Side-chain swaps in a minibinder designed against Coq4

The target is the ubiquinone biosynthesis protein Coq4 from Sphingomonadales.

Target sequence: MDDTPYLARGVQMLGTDSSILISSSKYLNDPRLREWVAKIALKKNGSDYPPAAEMYELINILNDMRDYDRLEALLKEERKDNPLLDSWLAEGYCSDYAIDDLKDCAPGTVGGIYYQAATKGSYEVQIVPNFKPQNQWQYYSLRAGQTHDYEHILTGAGFNYIGELLPYWFRLATIDTHIKNKELAGEMNVMGILGTTRYLIRTVLHYPETWGAALKCIEQGISIGRNSDPFWMAKMEDVWNTPLEEARAQLGVRGAVDLDTEAEGEIWSGLKPK

Starting binder sequence: SNEEMKRHIEAAIEYFRREAALVGDPELERRMLEVIRDAEEDVEENGPSKEIYDEFLRKMFKLLR

Here is the predicted structure of the unmutated complex.
């Protein structure tokens, strides 16, 4: 039997000037990621603390750590048993438009809603430009970025910080539902699970009045992701001029109810207390 | 703090520099790199600040819209 004390069991002390814990996850062994996790747990949002900036740090850390050869192998294996993913990657469709291409979309259509969010809303919205992906992971990453804002619209999320939880948990659930290889699904979800952790911590511990709305977003995101077609692979341009409810039906979106989280998003941001 | 804001600016610049390398449009790439250079020079001359961070993002998003 292992006689090592409980707190030291499964831990190896390194021969350094300091002690560190060794995780079974390579990501959690990186000191930059450990600092990032600690930082998101300790800080509130505020006028001098831009909540989105933490995501750039996370993205950069994860991009440095990913084993791209392993990811390519995992994607190659997944395609053998996943004909939808195989077709999607083989076609390689990339969006290529500017915000002004949406300006004539009627109100209430997907394109009309997106145009209003991108030009009139207070929440930071950007259109991810087309780039030339060099491999399957870059293609996945490009398309995930290009569809994210549409996922807000289709799943019923507002363009505000609390509303972000809906597409986050939608993506976490839909990837697990539609990607058969669980190592690949995990890799596809690393950014999302870490990003959503800051929301979970800050709603409950720093902005508890926002937790009820956050919980509704999480619940709806999970439900939509489990029960819907994998519309994160869709060509969103095909529904630009389609009224929202018709677009949801066309894309196989099930369970979306528009959630108003604007007030909670403002509270959570720390910029305008309620 | 200035040190924390410096990290945020540097992280955003690193992110958009990678994006600029991938956009596949030489004119857009050039304009993105110009926005990056201007922000780097502003930080060097005036020190990091939320104003520099916000202006950098505003300029960058204007290019990408």
């Amino acid at each position: 039997m292992d006689d090592t004390p409980y707190l030291a069991r499964g831990v190896q002390m390194l021969g350094t000037d300091s002690s560190i814990l060794i995780s079974s996850s390579k990501y959690l062994n990186d000191p930059r990621l450990r600092e990032w996790v600690a930082k998101i747990a300790l800080k509130k949002n505020g006028s001098d603390y831009p909540p989105a900036a933490e995501m750039y740090e996370l993205i950069n850390i994860l991009n440095d750590m990913r084993d791209y050869d392993r990811l390519e192998a995992l994607l190659k294996e997944e395609r053998k048993d996943n004909p939808l993913l195989d077709s999607w990657l083989a076609e390689g469709y990339c969006s290529d438009y500017a915000i002004d291409d949406l300006k004539d979309c009627a109100p209430g259509t997907v394109g009309g809603i997106y145009y209003q969010a991108a030009t009139k809303g207070s929440y930071e919205v950007q259109i991810v430009p087309n780039f030339k992906p060099q491999n399957q992971w870059q293609y996945y990453s490009l398309r995930a970025g290009q569809t994210h804002d549409y996922e807000h619209i289709l799943t019923g999320a507002g363009f505000n910080y609390i509303g972000e939880l809906l597409p986050y948990w939608f993506r976490l659930a839909t990837i697990d539902t539609h990607i058969k290889n669980k190592e690949l699904a995990g890799e596809m979800n690393v950014m999302g699970i870490l990003g959503t952790t800051r929301y979970l911590i800050r709603t409950v511990l720093h902005y508890p009045e926002t937790w009820g709305a956050a919980l509704k977003c999480i619940e709806q995101g999970i439900s939509i992701g489990r029960n819907s077609d994998p519309f994160w692979m869709a060509k969103m341009e095909d529904v630009w001029n389609t009224p929202l409810e018709e677009a949801r039906a066309q894309l196989g979106v099930r369970g979306a109810v528009d959630l108003d989280t604007e007030a909670e998003g403002e509270i959570w941001s720390g910029l305008k207390p309620k | 703090s200035n040190e924390e804001m410096k990290r945020h600016i540097e992280a955003a610049i690193e992110y958009f520099r990678r994006e600029a390398a991938l956009v596949g449009d030489p004119e857009l790439e050039r304009r993105m790199l110009e926005v990056i250079r201007d922000a780097e020079e502003d930080v060097e001359e005036n020190g990091p600040s939320k104003e520099i961070y916000d202006e950098f993002l505003r300029k960058m998003f204007k290019l990408l819209r």

Nothing here is measured in a laboratory; every structure and effect comes from a computer prediction of the complex.

The first binder variant, His8Tyr/Lys50Arg/Leu57Ile, is predicted to improve binding over the starting design. Where His8 meets only target Ala53, the larger Tyr8 also covers Tyr49, Pro50 and Glu57. Lys50 lies against target Ser47 and Asp48, whereas Arg50 hydrogen-bonds to the Ser47 backbone and touches Pro50. Ile57 keeps the contact with target Tyr56, and binder Arg7 gains a salt bridge to target Glu57. The wider aromatic footprint plausibly helps, although no swap is isolated. This variant becomes the incumbent, the best design so far and the basis for further swaps.

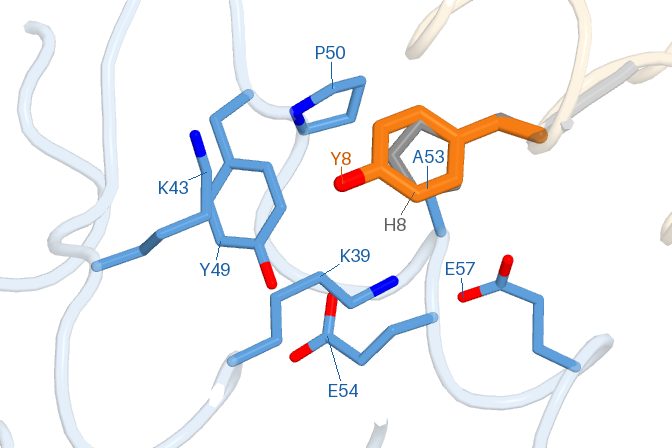
His8Tyr is shown near target Tyr49, Pro50, Ala53 and Glu57, with the old side chain gray, the new one orange and target residues blue. Here and below, any dashes link polar atoms that lie close in one sampled model; the description keeps to bonds found in a majority of the models.

With Arg18Asn/Glu19Gln, computed binding goes up, and both swaps are kept. Position 18, on the binder's first helix, trades a salt bridge with target Asp64 for a glancing contact with Asn60, while position 19 stays at the fringe of target Phe131. Binder Glu14 loses its hydrogen bond to target Asn60 but also its proximity to the like-charged Asp64. Reduced repulsion may contribute, but the contacts do not clearly explain the gain.

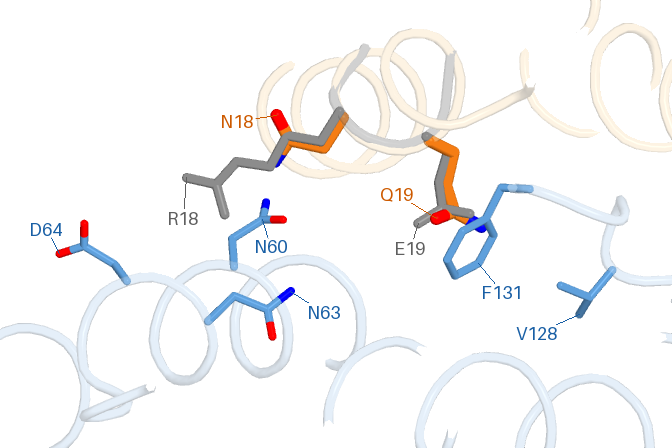
Arg18Asn/Glu19Gln is shown with target Asn60, Asp64, Val128 and Phe131.

Tyr15Leu/Leu22Gln is predicted to be deleterious, so the incumbent stands. Leu15 still meets target Tyr56 and Ile59, and Gln22 still meets Phe131, but the backbone hydrogen bond from position 22 to target Lys132 disappears. Binder Phe61 and Leu64 also lose target Gln126 and Pro129, respectively, suggesting that changes on the first helix can unsettle the third.

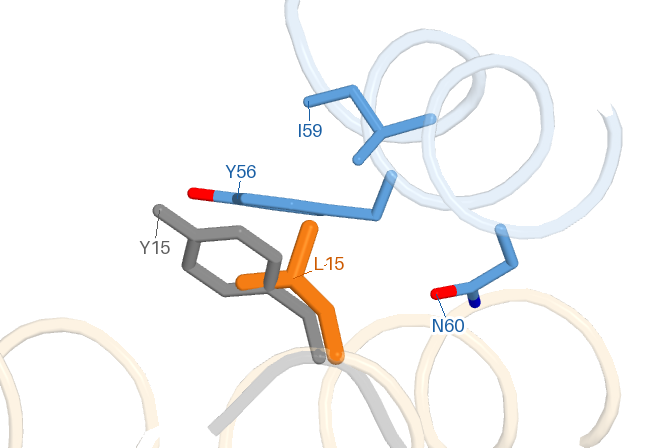
Tyr15Leu is shown with target Tyr56, Ile59 and Asn60.

Predicted binding is sharply reduced by Arg7Val/Tyr15Leu/Ile57Ala, which is discarded. Val7 cannot form the salt bridges that Arg7 makes with target Glu35 and Glu57, and the short Ala57 no longer reaches target Tyr56. Leu15 retains its neighbours, but binder Arg50 loses a hydrogen bond to the backbone of target Gly46. Lost charge pairing and lost hydrophobic contact probably add up.

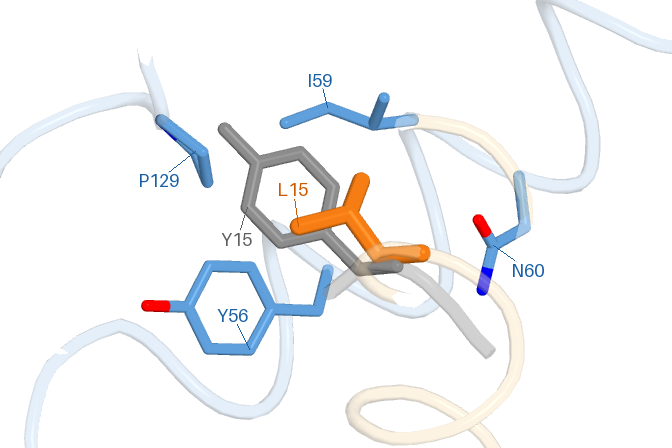
Tyr15Leu is shown with target Tyr56, Ile59, Asn60 and Pro129.

Glu14Asp/Phe16Trp is predicted to be neutral and is not adopted. Trp16 preserves the phenylalanine's contact with target Tyr56, adds a hydrogen bond to it and reaches Pro129. The shorter Asp14, however, only grazes target Asn60, against which Glu14 rests. The swaps may offset each other, or each may matter little.

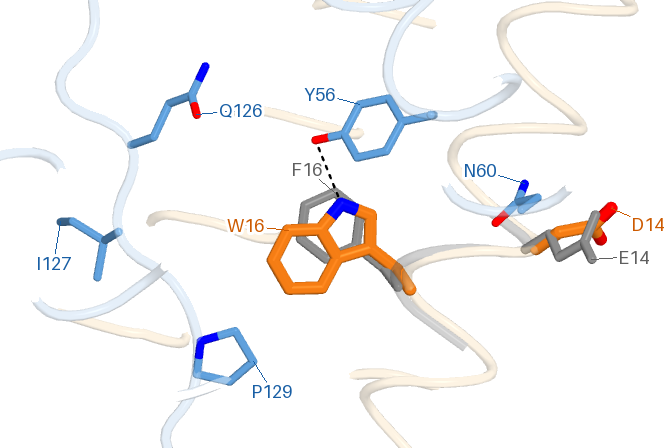
Glu14Asp/Phe16Trp is shown with target Tyr56, Asn60 and Pro129.

Phe16Tyr/Arg50Lys leaves predicted binding essentially unchanged, and the incumbent remains. The hydroxyl of Tyr16 adds hydrogen bonds to target Tyr56 and Gln126. Lys50 gives up the arginine's bonds to the backbone of target Gly46 and Ser47, settling against Ser47 and Asp48. Bonds gained at one site may balance those lost at the other.

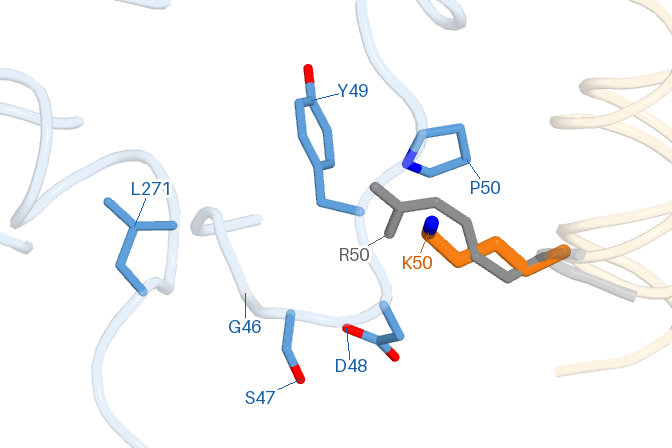
Arg50Lys is shown with target Gly46, Ser47, Asp48 and Pro50.

Phe16Met/Arg50Asp/Ile57Val is predicted to be severely damaging and is set aside. Neither Met16 nor Val57 maintains the contact with target Tyr56. Asp50 loses hold of target Gly46, Ser47 and Pro50, consistent with a short acidic side chain that cannot donate hydrogen bonds to backbone carbonyls. Either site could account for much of the drop.

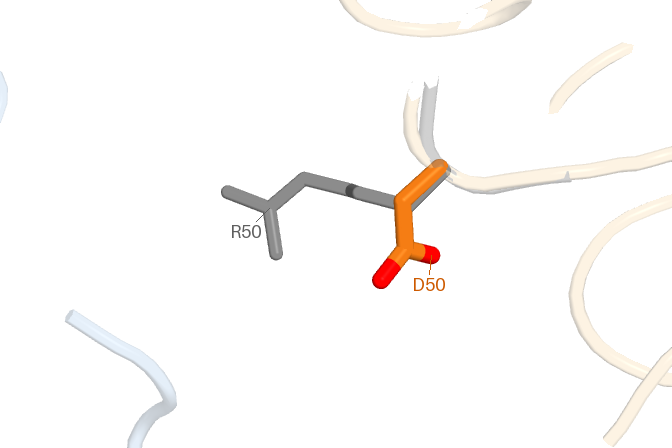
Arg50Asp is shown with the old binder laid onto the new pose and no target residue near enough to draw.

The variant Glu4Met/Ala12Leu/Gln19His is predicted to be tolerated, with no gain to carry forward. Position 4 exchanges a salt bridge with target Lys43 for packing against Lys39. Leu12 touches target Tyr56 as alanine does, His19 sits more fully against target Pro129 and Phe131, and binder Tyr8 adds target Glu54. The salt bridge thus appears dispensable, at least when new packing accompanies its loss.

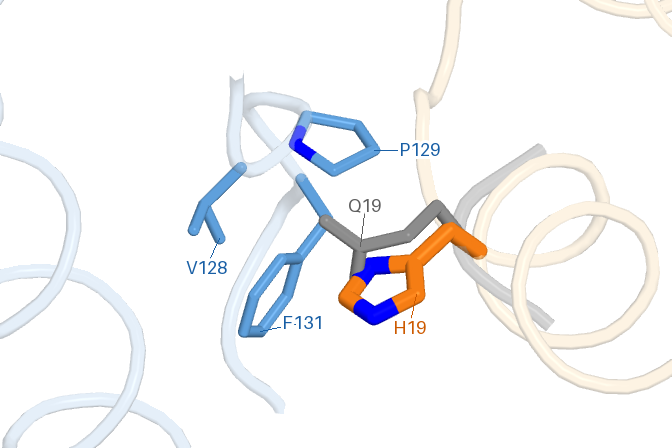
Gln19His is shown with target Val128, Pro129 and Phe131.

Tyr15Trp/Phe16Trp is predicted to be advantageous and becomes the incumbent. Trp15 keeps target Tyr56 and Ile59, Trp16 adds a hydrogen bond to Tyr56, and both indole rings extend to target Pro129. Binder Glu14 regains its hydrogen bond to target Asn60 and binder Phe61 meets target Ile127, although binder Leu22 loses its backbone bond to target Lys132. The large rings seem to bridge the target's helix and neighbouring loop. Because Trp16 brings no net gain alongside Asp14, Trp15 or the pairing may be what matters.

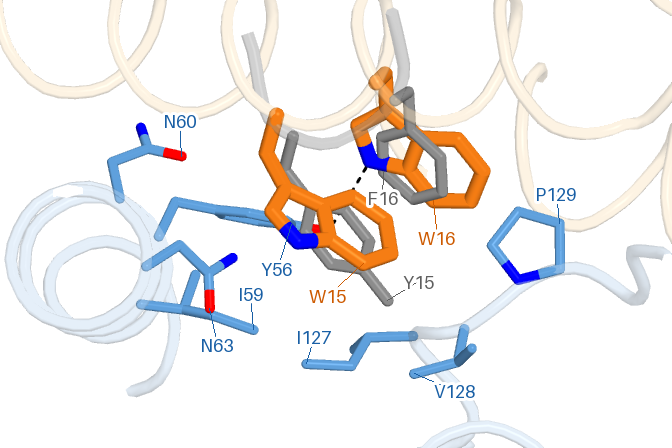
Tyr15Trp/Phe16Trp is shown with target Tyr56, Ile59, Ile127 and Pro129.

Computed binding goes down steeply with Ala11Leu/Tyr53Asp, and neither swap is kept. In the incumbent, Ala11 nestles against target Tyr56 and Glu57 with its backbone bonded to Asn60, while binder Tyr53 covers target Pro50 and Ala53. The variant cannot be placed reliably, so its contacts are unknown. Leucine may crowd a tight spot, and aspartate may put a charge against a nonpolar patch.

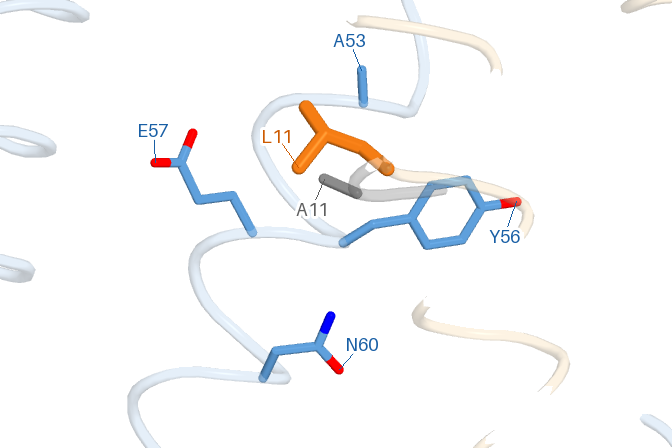
Ala11Leu is shown with target Ala53, Tyr56, Glu57 and Asn60.

Arg7Lys/Tyr8Trp is predicted to impair binding and is dropped. Lys7 retains the positive charge but not the salt bridges to target Glu35 and Glu57. Trp8 still covers target Tyr49, Pro50 and Ala53, yet it too loses Glu57, and a new contact between binder Val23 and target Pro129 does not compensate. Arginine's reach and forked tip may suit these glutamates better than charge alone.

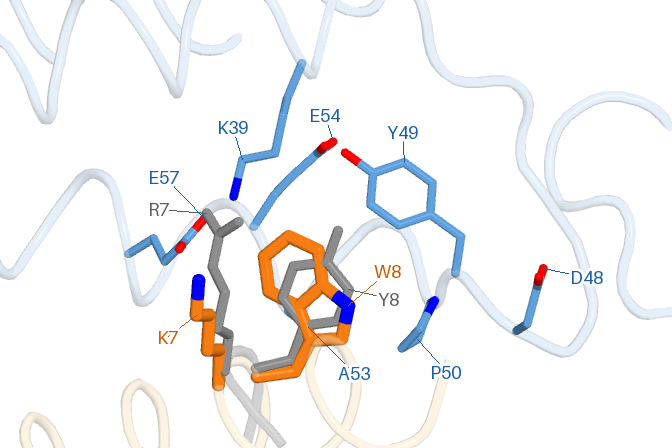
Arg7Lys/Tyr8Trp is shown with target Lys39, Tyr49, Pro50, Ala53 and Glu57.

For Met32Tyr/Tyr53Met, predicted binding is reduced, leaving the incumbent in place. Position 32, on the second helix, only brushes target Pro129 with either side chain. Met53 keeps target Ala53 but exchanges Pro50 for Tyr56. Binder Leu22 recovers its backbone bond to target Lys132, while binder Arg65 loses one to target Ile99. Removing the ring from the proline is a plausible cost, though Tyr32 could also disturb the binder's own fold.

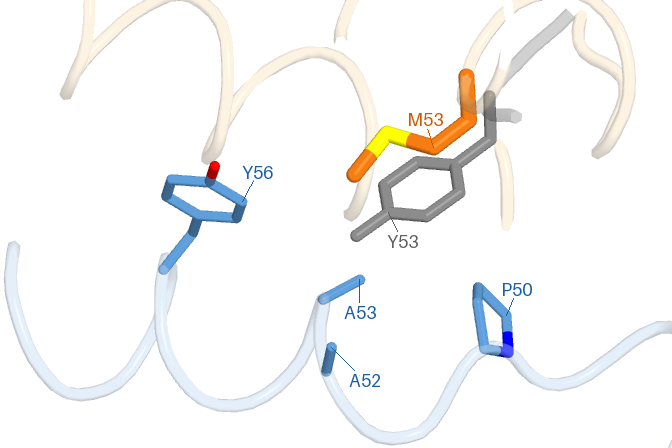
Tyr53Met is shown with target Pro50, Ala52, Ala53 and Tyr56.

Ala12Glu/Phe61Tyr is predicted to be strongly deleterious and is not retained. Ala12 and Phe61 lie against target Tyr56 and Ile127, respectively, but the variant yields no dependable arrangement for comparison. Since leucine is tolerated at position 12 in an earlier variant, a buried charge seems a likelier problem there than size. The added hydroxyl at position 61 may also fit poorly.

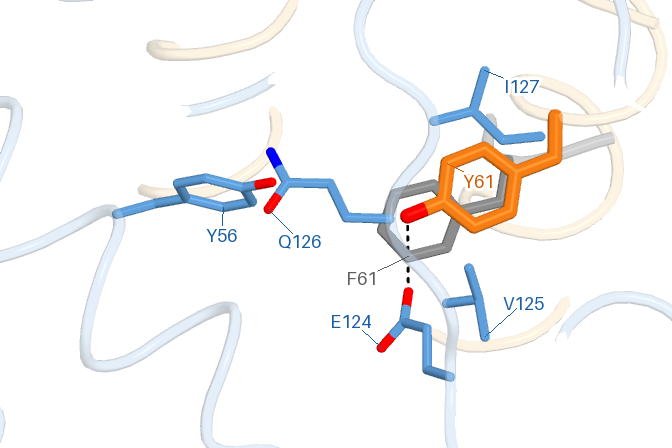
Phe61Tyr is shown with target Tyr56, Glu124, Gln126 and Ile127.

With Arg7His/Glu14Tyr, computed binding goes down and the incumbent holds. His7, shorter and mostly uncharged, loses the salt bridges to target Glu35 and Glu57 and merely skims the latter. Tyr14 stays against target Asn60 without the glutamate's hydrogen bond. Both swaps remove polar interactions, and either may be responsible.

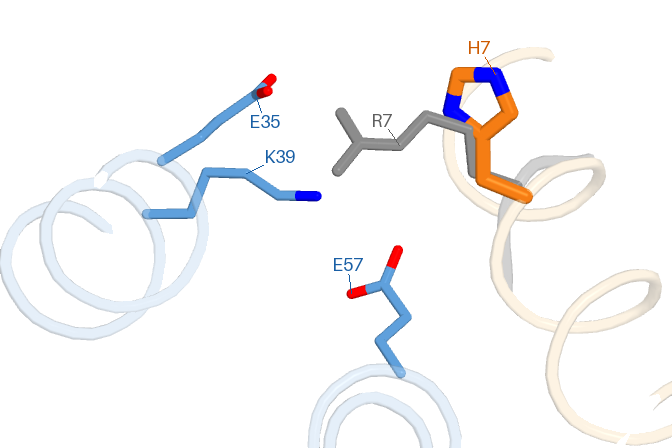
Arg7His is shown with target Glu35, Lys39 and Glu57.

Asn2Asp/Trp15Tyr/Leu64Ile is predicted to be damaging and is rejected. Position 2 has no lasting target contact in either form, and Ile64 meets target Pro129 as leucine does. Tyr15 keeps target Tyr56 and Ile59 but falls short of Pro129. Binder Phe61 also loses target Ile127, and binder Arg65 its backbone bond to target Ile99. This supports a role for Trp15 without isolating it.

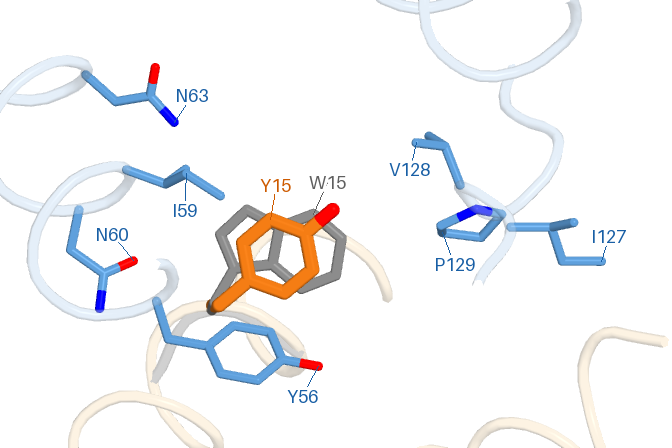
Trp15Tyr is shown with target Tyr56, Ile59, Ile127 and Pro129.

The best design overall is His8Tyr/Tyr15Trp/Phe16Trp/Arg18Asn/Glu19Gln/Lys50Arg/Leu57Ile. Its predicted binding is greatly improved over the start, and its interface is modelled with confidence.

Final binder sequence: SNEEMKRYIEAAIEWWRNQAALVGDPELERRMLEVIRDAEEDVEENGPSREIYDEFIRKMFKLLR

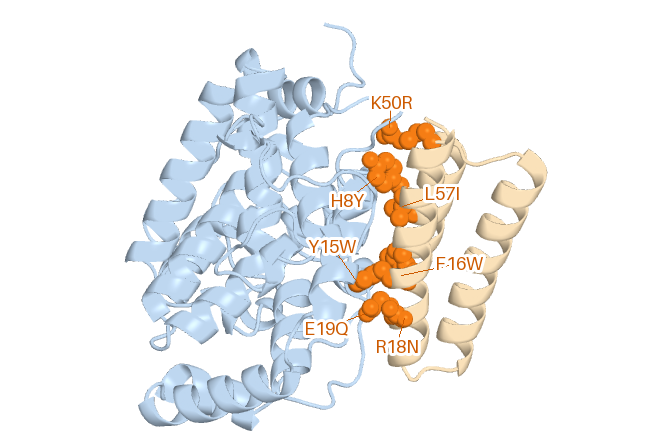
The final complex is shown with the target pale blue, the binder pale orange and side chains that differ from the start as orange spheres.

The predictions favor a binder whose first and third helices surround target Tyr56 with hydrophobic side chains: tryptophans at 15 and 16 that also reach target Pro129, a small alanine at 11, a nonpolar residue at 12, and isoleucine at 57. They also favor tyrosines at 8 and 53 over target Pro50 and Ala53, and phenylalanine at 61 beside target Ile127. The preferred polar contacts are binder Arg7 with target Glu35 and Glu57, binder Glu14 with target Asn60, and a long basic residue at 50 against the target loop around Ser47.

Because swaps are always tested together, the features to avoid are inferences. The predictions disfavor variants that replace Arg7, put leucine at 15, shrink position 57 or remove the ring at 53. Variants with added bulk at 11, or an acidic side chain at 12, 50 or 53, show some of the largest losses in predicted binding.